# Shaping a nanobody against a Veillonella helix-turn-helix domain

The surface covered by this nanobody centres on one helix of a helix-turn-helix domain from Veillonella. The helix offers valine, isoleucine, methionine and alanine for hydrophobic packing, with charged residues at either end. Beside it lie a tyrosine, an asparagine and two lysines from other parts of the domain.

Target sequence: MELIQQEYARPKFFMIKYNVSRTTLWRLLQNMKTRPKFKNSFRRTSPGVELINIADFDRFMVIRTAELERV

Starting nanobody sequence: QVQLQESGGGLVQPGGSLRLSCAASGSISRFKAMGWYRQAPGKQREQVATIFRLGSTEYADSVKGRFTISRDNAKNTVYLQMNSLKPEDTAVYYCNAVELRSGGRLESSWGQGTQVTVSS

Backbone model:
Amino acid sequence: MELIQQEYARPKFFMIKYNVSRTTLWRLLQNMKTRPKFKNSFRRTSPGVELINIADFDRFMVIRTAELERV
Amino acid sequence: QVQLQESGGGLVQPGGSLRLSCAASGSISRFKAMGWYRQAPGKQREQVATIFRLGSTEYADSVKGRFTISRDNAKNTVYLQMNSLKPEDTAVYYCNAVELRSGGRLESSWGQGTQVTVSS
């Protein structure tokens, strides 16, 4: 186990973790950005380079998945 | 597949309290998250509270400060303590558990729901 947990990751990390395409990830990130809870979840390091808070994206995925499922 | 059983719902007056329990048929320590969702008649299901594997919690704005989610991994149970209940909290409350499966798929399990009614 690492001594320090990484806080942010590049889009490719989430594509691999959740097995989604770049297009699908882009759609997920656009939805995530519409949510006030996640307004501070993104860090832009340069034009065209955006990092996403790992814990926040994981939380977003859990909540979004549950919102879309039918009981 | 894990089975989830809610209990603790009922009829209560405004300002009252209830404690919901959700017992799982297996270990809950492996789930990415467990939580409570609610659905009132004619409304979409909404998140109430979620507890994540590492212990962080998240609440709907409408319940912050009034509701507390907690868990007991040894008993495979998640709780929702609901204080200062209002008529707007009237709904069926569902327990949910989420696992990240191999291949990246999120898989949910749901309980049957427990009715909470807040009325004078």

Every structure and outcome here comes from computational prediction, and none has been measured. Residues are numbered sequentially along each chain, without an antibody numbering scheme.

Initially, binder Ala33, Phe52 and Val98 gather around target Val62, while framework residues Tyr37 and Trp110 cover target Ala66. The binder's third complementarity-determining region (CDR3) reaches across to target Lys17, Tyr18 and Asn19. Each mutant is built from the running best, at first the starting design, and compared with it.

## Mutant 1

The edits are Phe52 to Pro in CDR2 and Gly104 to Asn in CDR3. Phe52 rests on target Arg59 and Val62, while Gly104 grazes target Lys17, Tyr18 and Asn19. The predicted verdict is weaker binding. No reliable pose emerges, but losing either the aromatic surface or glycine's backbone freedom could be responsible.

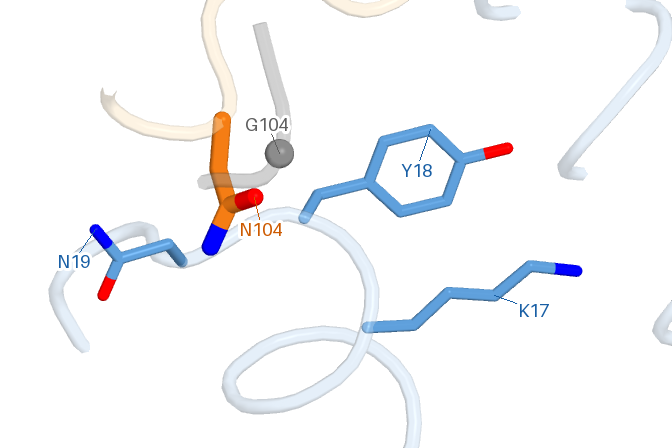
Gly104 to Asn near target Lys17, Tyr18 and Asn19, with the old residue gray, the new orange and the target blue. Here and below, any dashes link polar atoms that lie close in one sampled model; the description keeps to bonds found in a majority of the models.

## Mutant 2

Ala33 to Ile enlarges a CDR1 residue lying against target Val62, and Leu54 to Gly removes a CDR2 side chain with no stable contact. These substitutions reduce predicted affinity. The complex cannot be modelled with confidence; possibly the branched isoleucine needs more room than position 33 offers.

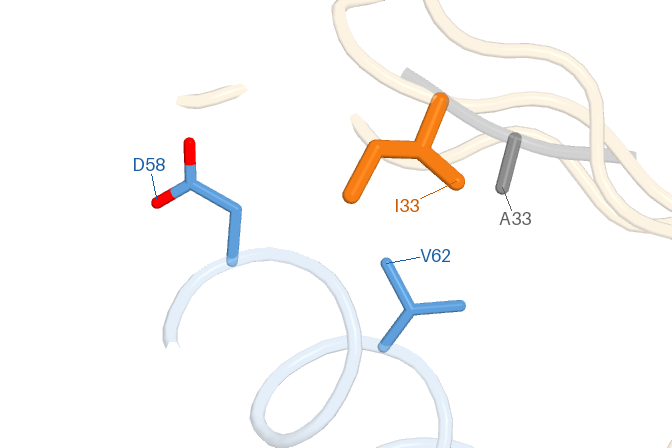
Ala33 to Ile beside target Asp58 and Val62.

## Mutant 3

Phe52 to Gln replaces the ring on target Arg59 and Val62, Gly104 to Asp adds charge near target Asn19, and Ser108 to Tyr replaces a hydrogen-bond partner of target Glu69. The computed outcome is a loss of binding. Without a trustworthy pose the cause is uncertain, although positions 52 and 104 are again involved.

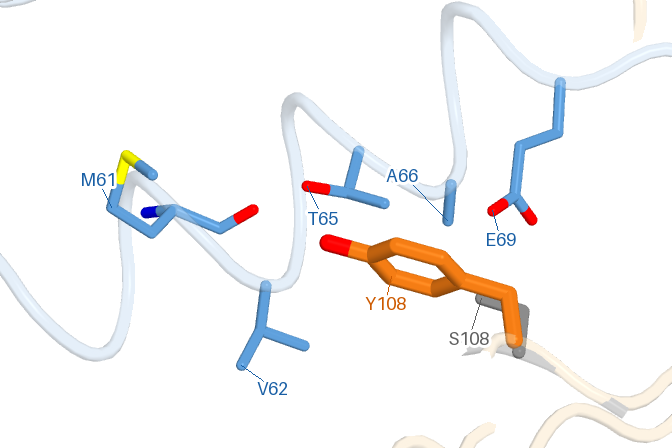
Ser108 to Tyr, laid onto the earlier pose, near target Thr65, Ala66 and Glu69.

## Mutant 4

This mutant combines Phe52 to Tyr, over target Arg59 and Val62; Leu100 to Gln, against target Lys17 and Tyr18; and Ser108 to Ala, at the hydrogen bond to target Glu69. Incorporating them is predicted to boost affinity, and all three enter the running best.

Tyr52 preserves the ring's packing. Gln100 still lies against target Tyr18 and adds a hydrogen bond to the backbone of target Lys17. That bond may help offset the loss of two hydrogen bonds to target Glu69 and of binder Lys32's salt bridge with target Asp58.

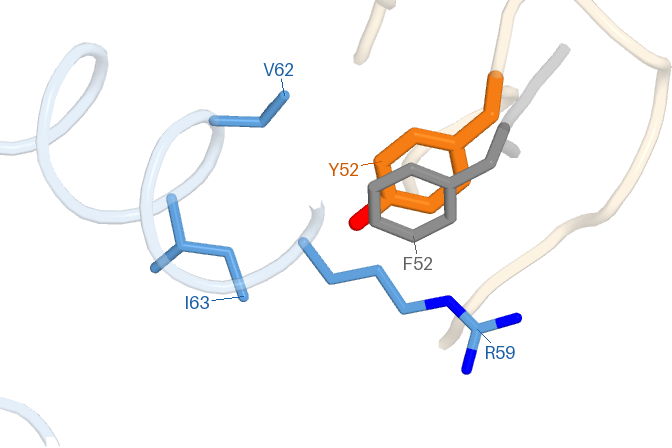
Phe52 to Tyr beside target Arg59, Val62 and Ile63.

## Mutant 5

Tyr52 to Gln removes the ring from target Arg59 and Val62, while Asn96 to Pro alters a CDR3 residue that brushes target Ala66. Binding is expected to fall far below the running best. No dependable pose results. Glutamine probably packs less well than a ring, and proline, lacking a backbone NH, may distort the base of CDR3.

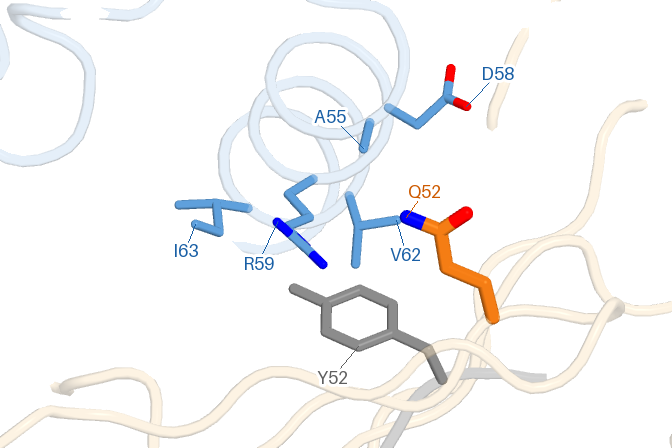
Tyr52 to Gln near target Arg59, Val62 and Ile63.

## Mutant 6

Leu54 to Asp and Glu107 to Arg change peripheral residues: the leucine has no lasting contact, and the glutamate only skims target Thr65. The modelled verdict is improved binding, so both edits are carried forward.

Asp54 has no steady partner here, and Arg107 only brushes target Thr65 and Glu69, but the backbone of binder Ala108 gains a hydrogen bond to that glutamate. Better charge matching may contribute, since a positive residue replaces a negative one near an acidic side chain.

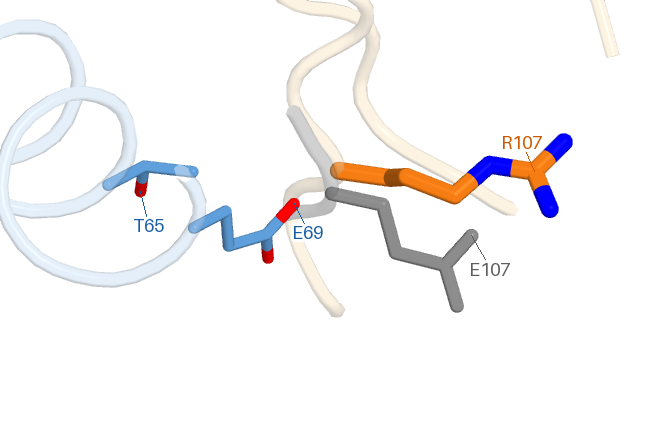
Glu107 to Arg beside target Thr65 and Glu69.

## Mutant 7

The edits are Gly103 to Gln, Leu106 to Glu and Arg107 to His. The glycine backbone bonds to target Asn19, the leucine nestles among target Tyr18, Met61 and Thr65, and the arginine grazes the helix. Together they sharply reduce predicted affinity. The pose becomes uncertain, plausibly because a carboxylate at 106 is costly to bury on a largely nonpolar patch.

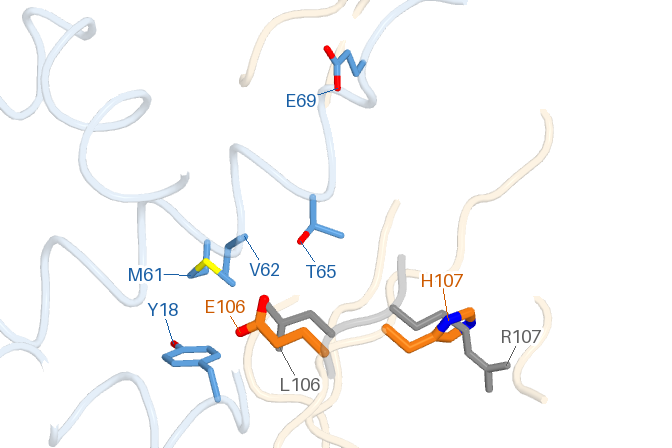
Leu106 to Glu and Arg107 to His near target Tyr18, Met61, Thr65 and Glu69.

## Mutant 8

Glu58 to Arg reverses a CDR2 charge paired with target Lys37. Val98 to Phe adds bulk at target Val62, as does Gly104 to Ile near target Asn19. The predicted outcome is a large loss of binding. No convincing pose is found; charge repulsion and crowding are both reasonable suspects.

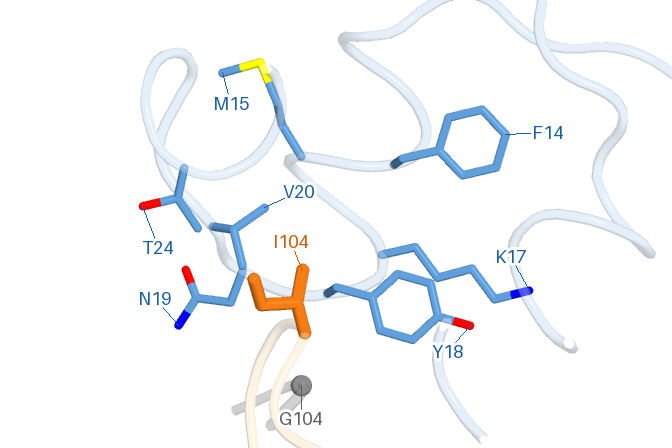
Gly104 to Ile, laid onto the earlier pose, near target Lys17, Tyr18 and Asn19.

## Mutant 9

Gln100 to Leu and Arg107 to Glu restore starting residues, alongside Ala108 to Asn. Gln100 bonds to the backbone of target Lys17, while Ala108 and, more lightly, Arg107 touch target Thr65 and Glu69. Incorporating these edits leaves computed affinity about the same, and the running best stands.

Leu100 and Glu107 make no stable contacts, but Asn108 lies against target Glu69 and binder Trp110 regains its hydrogen bond there. The gains and losses may cancel.

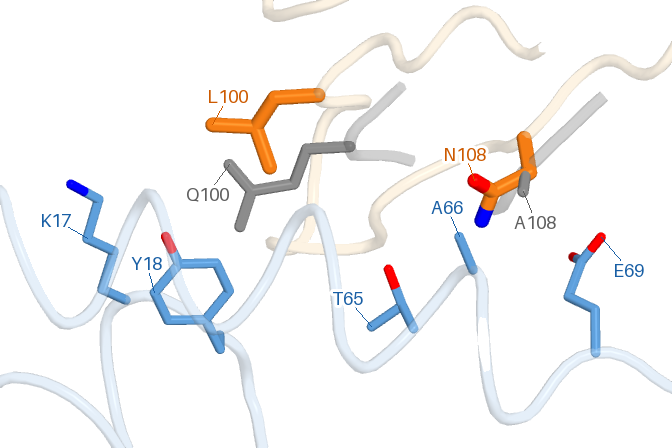
Ala108 to Asn and Gln100 to Leu with target Lys17, Tyr18 and Glu69.

## Mutant 10

Glu58 to Asp shortens the salt-bridge partner of target Lys37, and Gly103 to Ser adds a side chain where the backbone bonds to target Asn19. Binding is expected to rise greatly, and this becomes the running best.

Both interactions survive, and binder Arg105 gains a hydrogen bond to the backbone of target Asn19. Serine may steady the loop, while aspartate may hold the salt bridge with less flexibility to lose. Their contributions cannot be separated here.

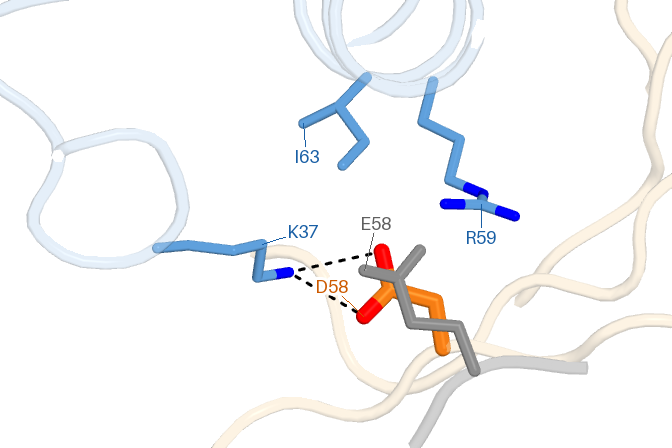
Glu58 to Asp beside target Lys37, Arg59 and Ile63.

## Mutant 11

Gln100 to Met and Arg105 to Phe replace residues that hydrogen-bond to the target backbone at Lys17 and Asn19, respectively. The predicted verdict is much weaker binding. Met100 settles against target Tyr18, and Phe105 hardly reaches target Asn19. Exchanging both donors for hydrophobic groups at once probably suits this polar edge poorly.

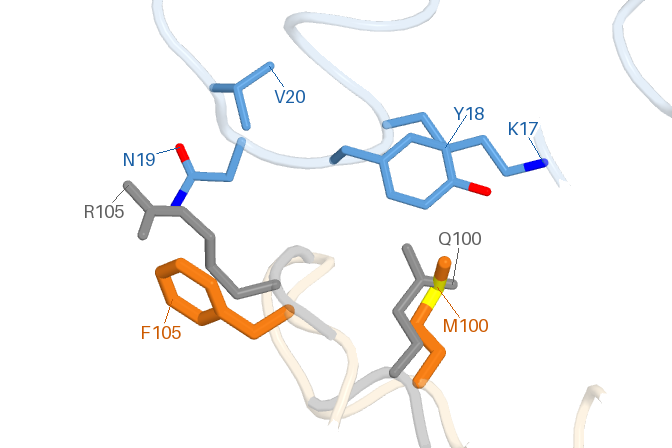
Gln100 to Met and Arg105 to Phe near target Lys17, Tyr18 and Asn19.

## Mutant 12

Tyr52 to His and Val98 to Ile alter two residues on target Val62, while Arg105 to Ser shortens a partner of target Asn19. The substitutions are roughly neutral for predicted affinity and are not kept.

His52 maintains the packing on target Arg59 and Val62, Ile98 meets target Thr65, and Ser105 makes only glancing contacts. Another flat ring apparently serves at 52, and the Arg105 hydrogen bond seems dispensable in this combination.

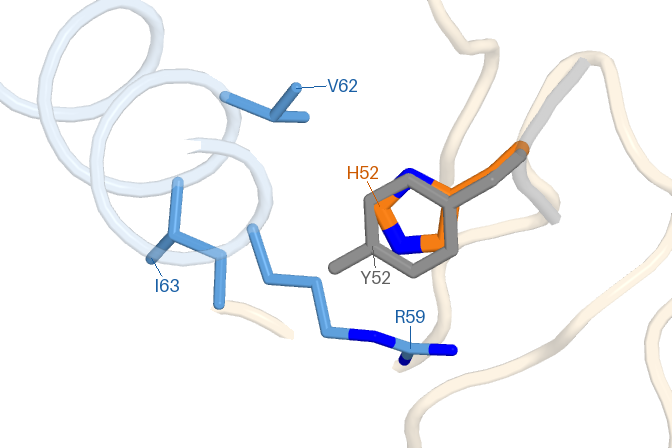
Tyr52 to His beside target Arg59, Val62 and Ile63.

## Mutant 13

The edits are Tyr59 to Ser, at a light contact with target Lys37; Arg105 to Leu, at target Asn19; and Leu106 to Tyr, among target Tyr18, Met61 and Thr65. The computed outcome is a severe loss of binding.

Tyr106 now touches target Met61 and Val62 and bonds to target Asp58, while binder Ala33 and Tyr52 lose their packing on Val62. Leu105 has no steady contact. The larger ring may displace the binder, at a cost that new bonds, including one from Ser59's backbone to target Lys37, do not repay.

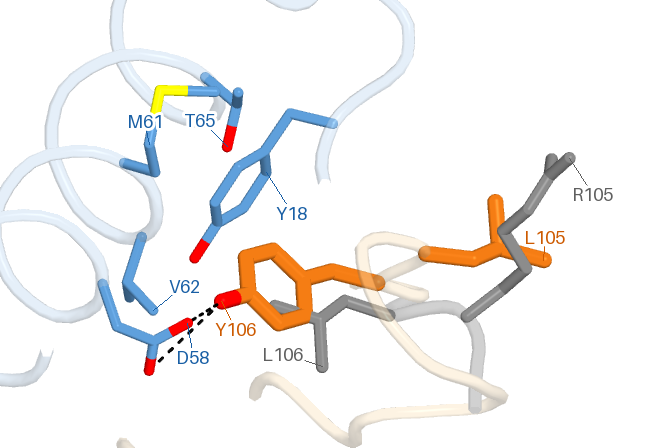
Leu106 to Tyr and Arg105 to Leu near target Asp58, Met61 and Val62, with the old binder laid onto the new pose.

## Mutant 14

Tyr52 to Asp removes the ring from target Arg59 and Val62, Arg105 to Leu replaces a partner of target Asn19, and Arg107 to Asp reverses a charge near target Thr65. Incorporating them is predicted to reduce affinity.

Asp52 merely grazes target Arg59, and the other two make no lasting contact. Although binder Lys32 gains interactions, the result suggests that an opposite charge near this arginine cannot replace ring packing.

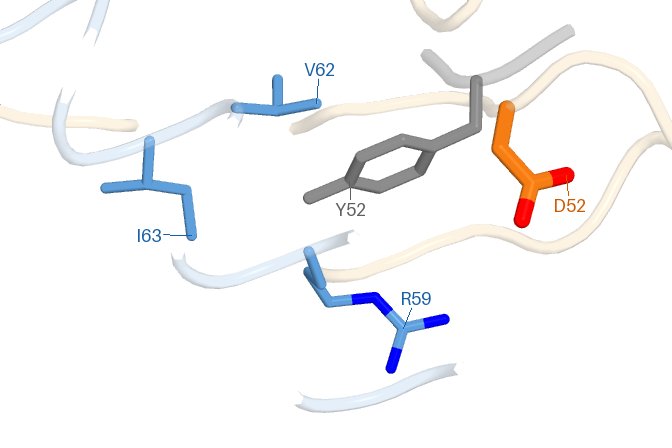
Tyr52 to Asp near target Arg59, Val62 and Ile63.

## Mutant 15

Binder Asp58 to Glu lengthens the partner of target Lys37, and Leu106 to Ile reshapes the side chain on target Tyr18, Met61 and Thr65. Binding is expected to drop steeply relative to the running best.

The salt bridge persists, but Ile106 loses target Thr65, binder Gln47 leaves target Ile63, and binder Arg105 loses its hydrogen bond. Length and branching appear to matter even when chemical character is conserved, though either edit could dominate.

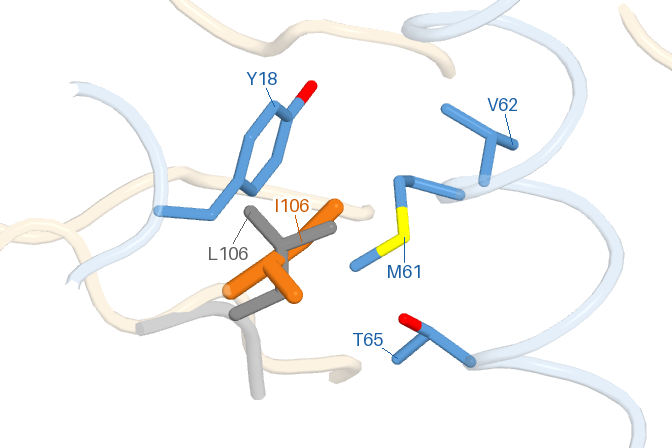
Leu106 to Ile among target Tyr18, Met61, Val62 and Thr65.

## Mutant 16

Gln100 to Asn shortens the amide bonded to target Lys17, Gly104 to Trp adds bulk near target Asn19, and Leu106 to Ile again alters the contact with target Tyr18, Met61 and Thr65. The modelled verdict is far weaker binding.

Asn100 has no stable partner, Trp104 leans on target Asn19, and Ile106 moves to target Val62, where binder Ala33 and Tyr52 lose their packing. The reshaped loop seems to shift the binder on the helix.

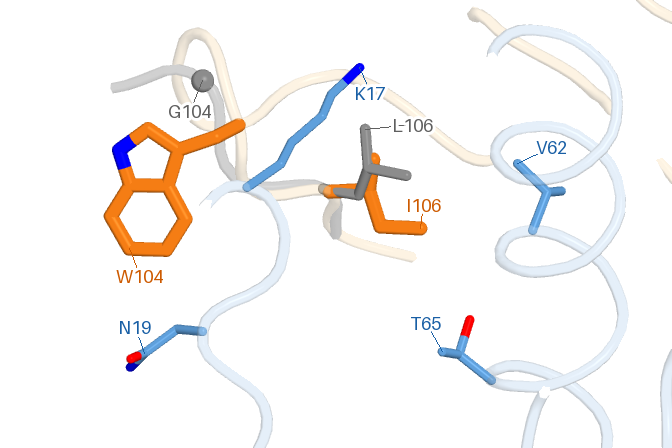
Leu106 to Ile and Gly104 to Trp near target Asn19 and Val62, with the old binder laid onto the new pose.

## Mutant 17

Ala33 to Gly and Tyr52 to Phe trim two residues on target Val62, while Ser102 to Pro changes a CDR3 residue without a steady contact. These substitutions enhance predicted affinity and join the running best.

Gly33 only brushes target Val62, but Phe52 adds target Ile63 to its contacts and binder Val98 adds target Thr65. The trimming may allow a closer fit, and proline may stiffen the loop in a useful shape.

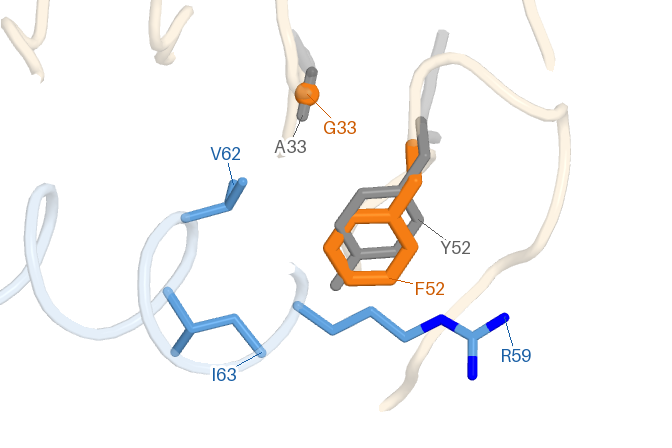
Tyr52 to Phe and Ala33 to Gly beside target Arg59, Val62 and Ile63.

## Mutant 18

Phe52 to Trp enlarges the ring on target Arg59, Val62 and Ile63. Tyr59 to Lys and Asn96 to Leu alter faint contacts with target Lys37 and Ala66, respectively. The predicted outcome is a loss of binding.

Trp52 and Leu96 keep the same partners, while Lys59 has none. Binder Gln47 and Arg105 lose some packing and Gln100 gains some, so the contacts offer no clear explanation.

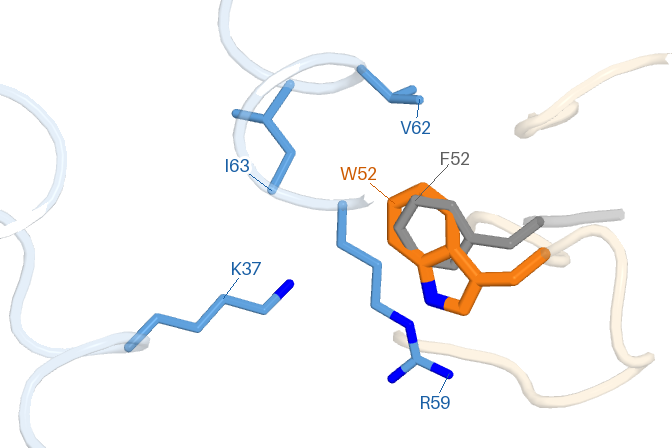
Phe52 to Trp near target Lys37, Arg59, Val62 and Ile63.

## The resulting design

Mutant 17 is the best overall, with a confidently modelled interface and far better predicted binding than the start.

Final sequence: QVQLQESGGGLVQPGGSLRLSCAASGSISRFKGMGWYRQAPGKQREQVATIFRDGSTDYADSVKGRFTISRDNAKNTVYLQMNSLKPEDTAVYYCNAVEQRPSGRLRASWGQGTQVTVSS

It carries Ala33 to Gly, Leu54 to Asp, Glu58 to Asp, Leu100 to Gln, Ser102 to Pro, Gly103 to Ser, Glu107 to Arg and Ser108 to Ala. Position 52 is phenylalanine again, and Asp54 now forms a salt bridge with target Arg59.

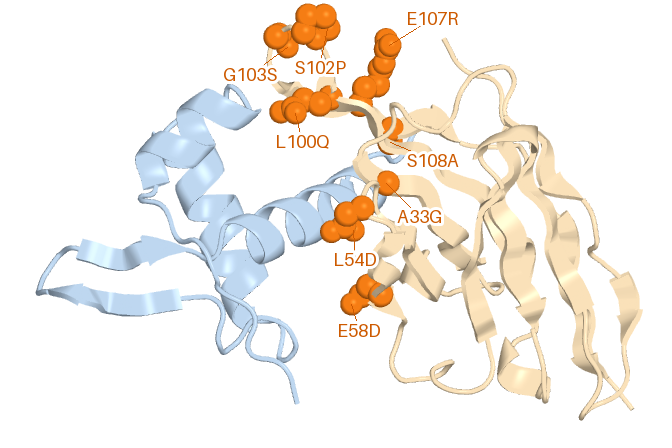
The final complex, with the target pale blue, the binder pale orange and side chains that differ from the start as orange spheres.

## What this target wants from a binder

The predictions favor a closely fitted hydrophobic centre: a single aromatic ring at binder position 52 over target Arg59, Val62 and Ile63, a modest aliphatic residue at 98, and leucine at 106 against target Tyr18, Met61 and Thr65. Framework Tyr37 and Trp110 complete the cover at target Ala66.

Around this centre they favor polar partners. Binder Asp58 pairs with target Lys37, and binder Asp54 and Ser56 engage target Arg59. In CDR3, Gln100, Arg105 and the Ser103 backbone supply hydrogen bonds to target Lys17 and Asn19.

Because every mutant combines edits, preferences at single positions remain inferences. With that caution, the predictions argue against replacing binder Leu106 or Gly104, removing the ring at 52, reversing the charge at 58, or putting a large hydrophobic residue at 105.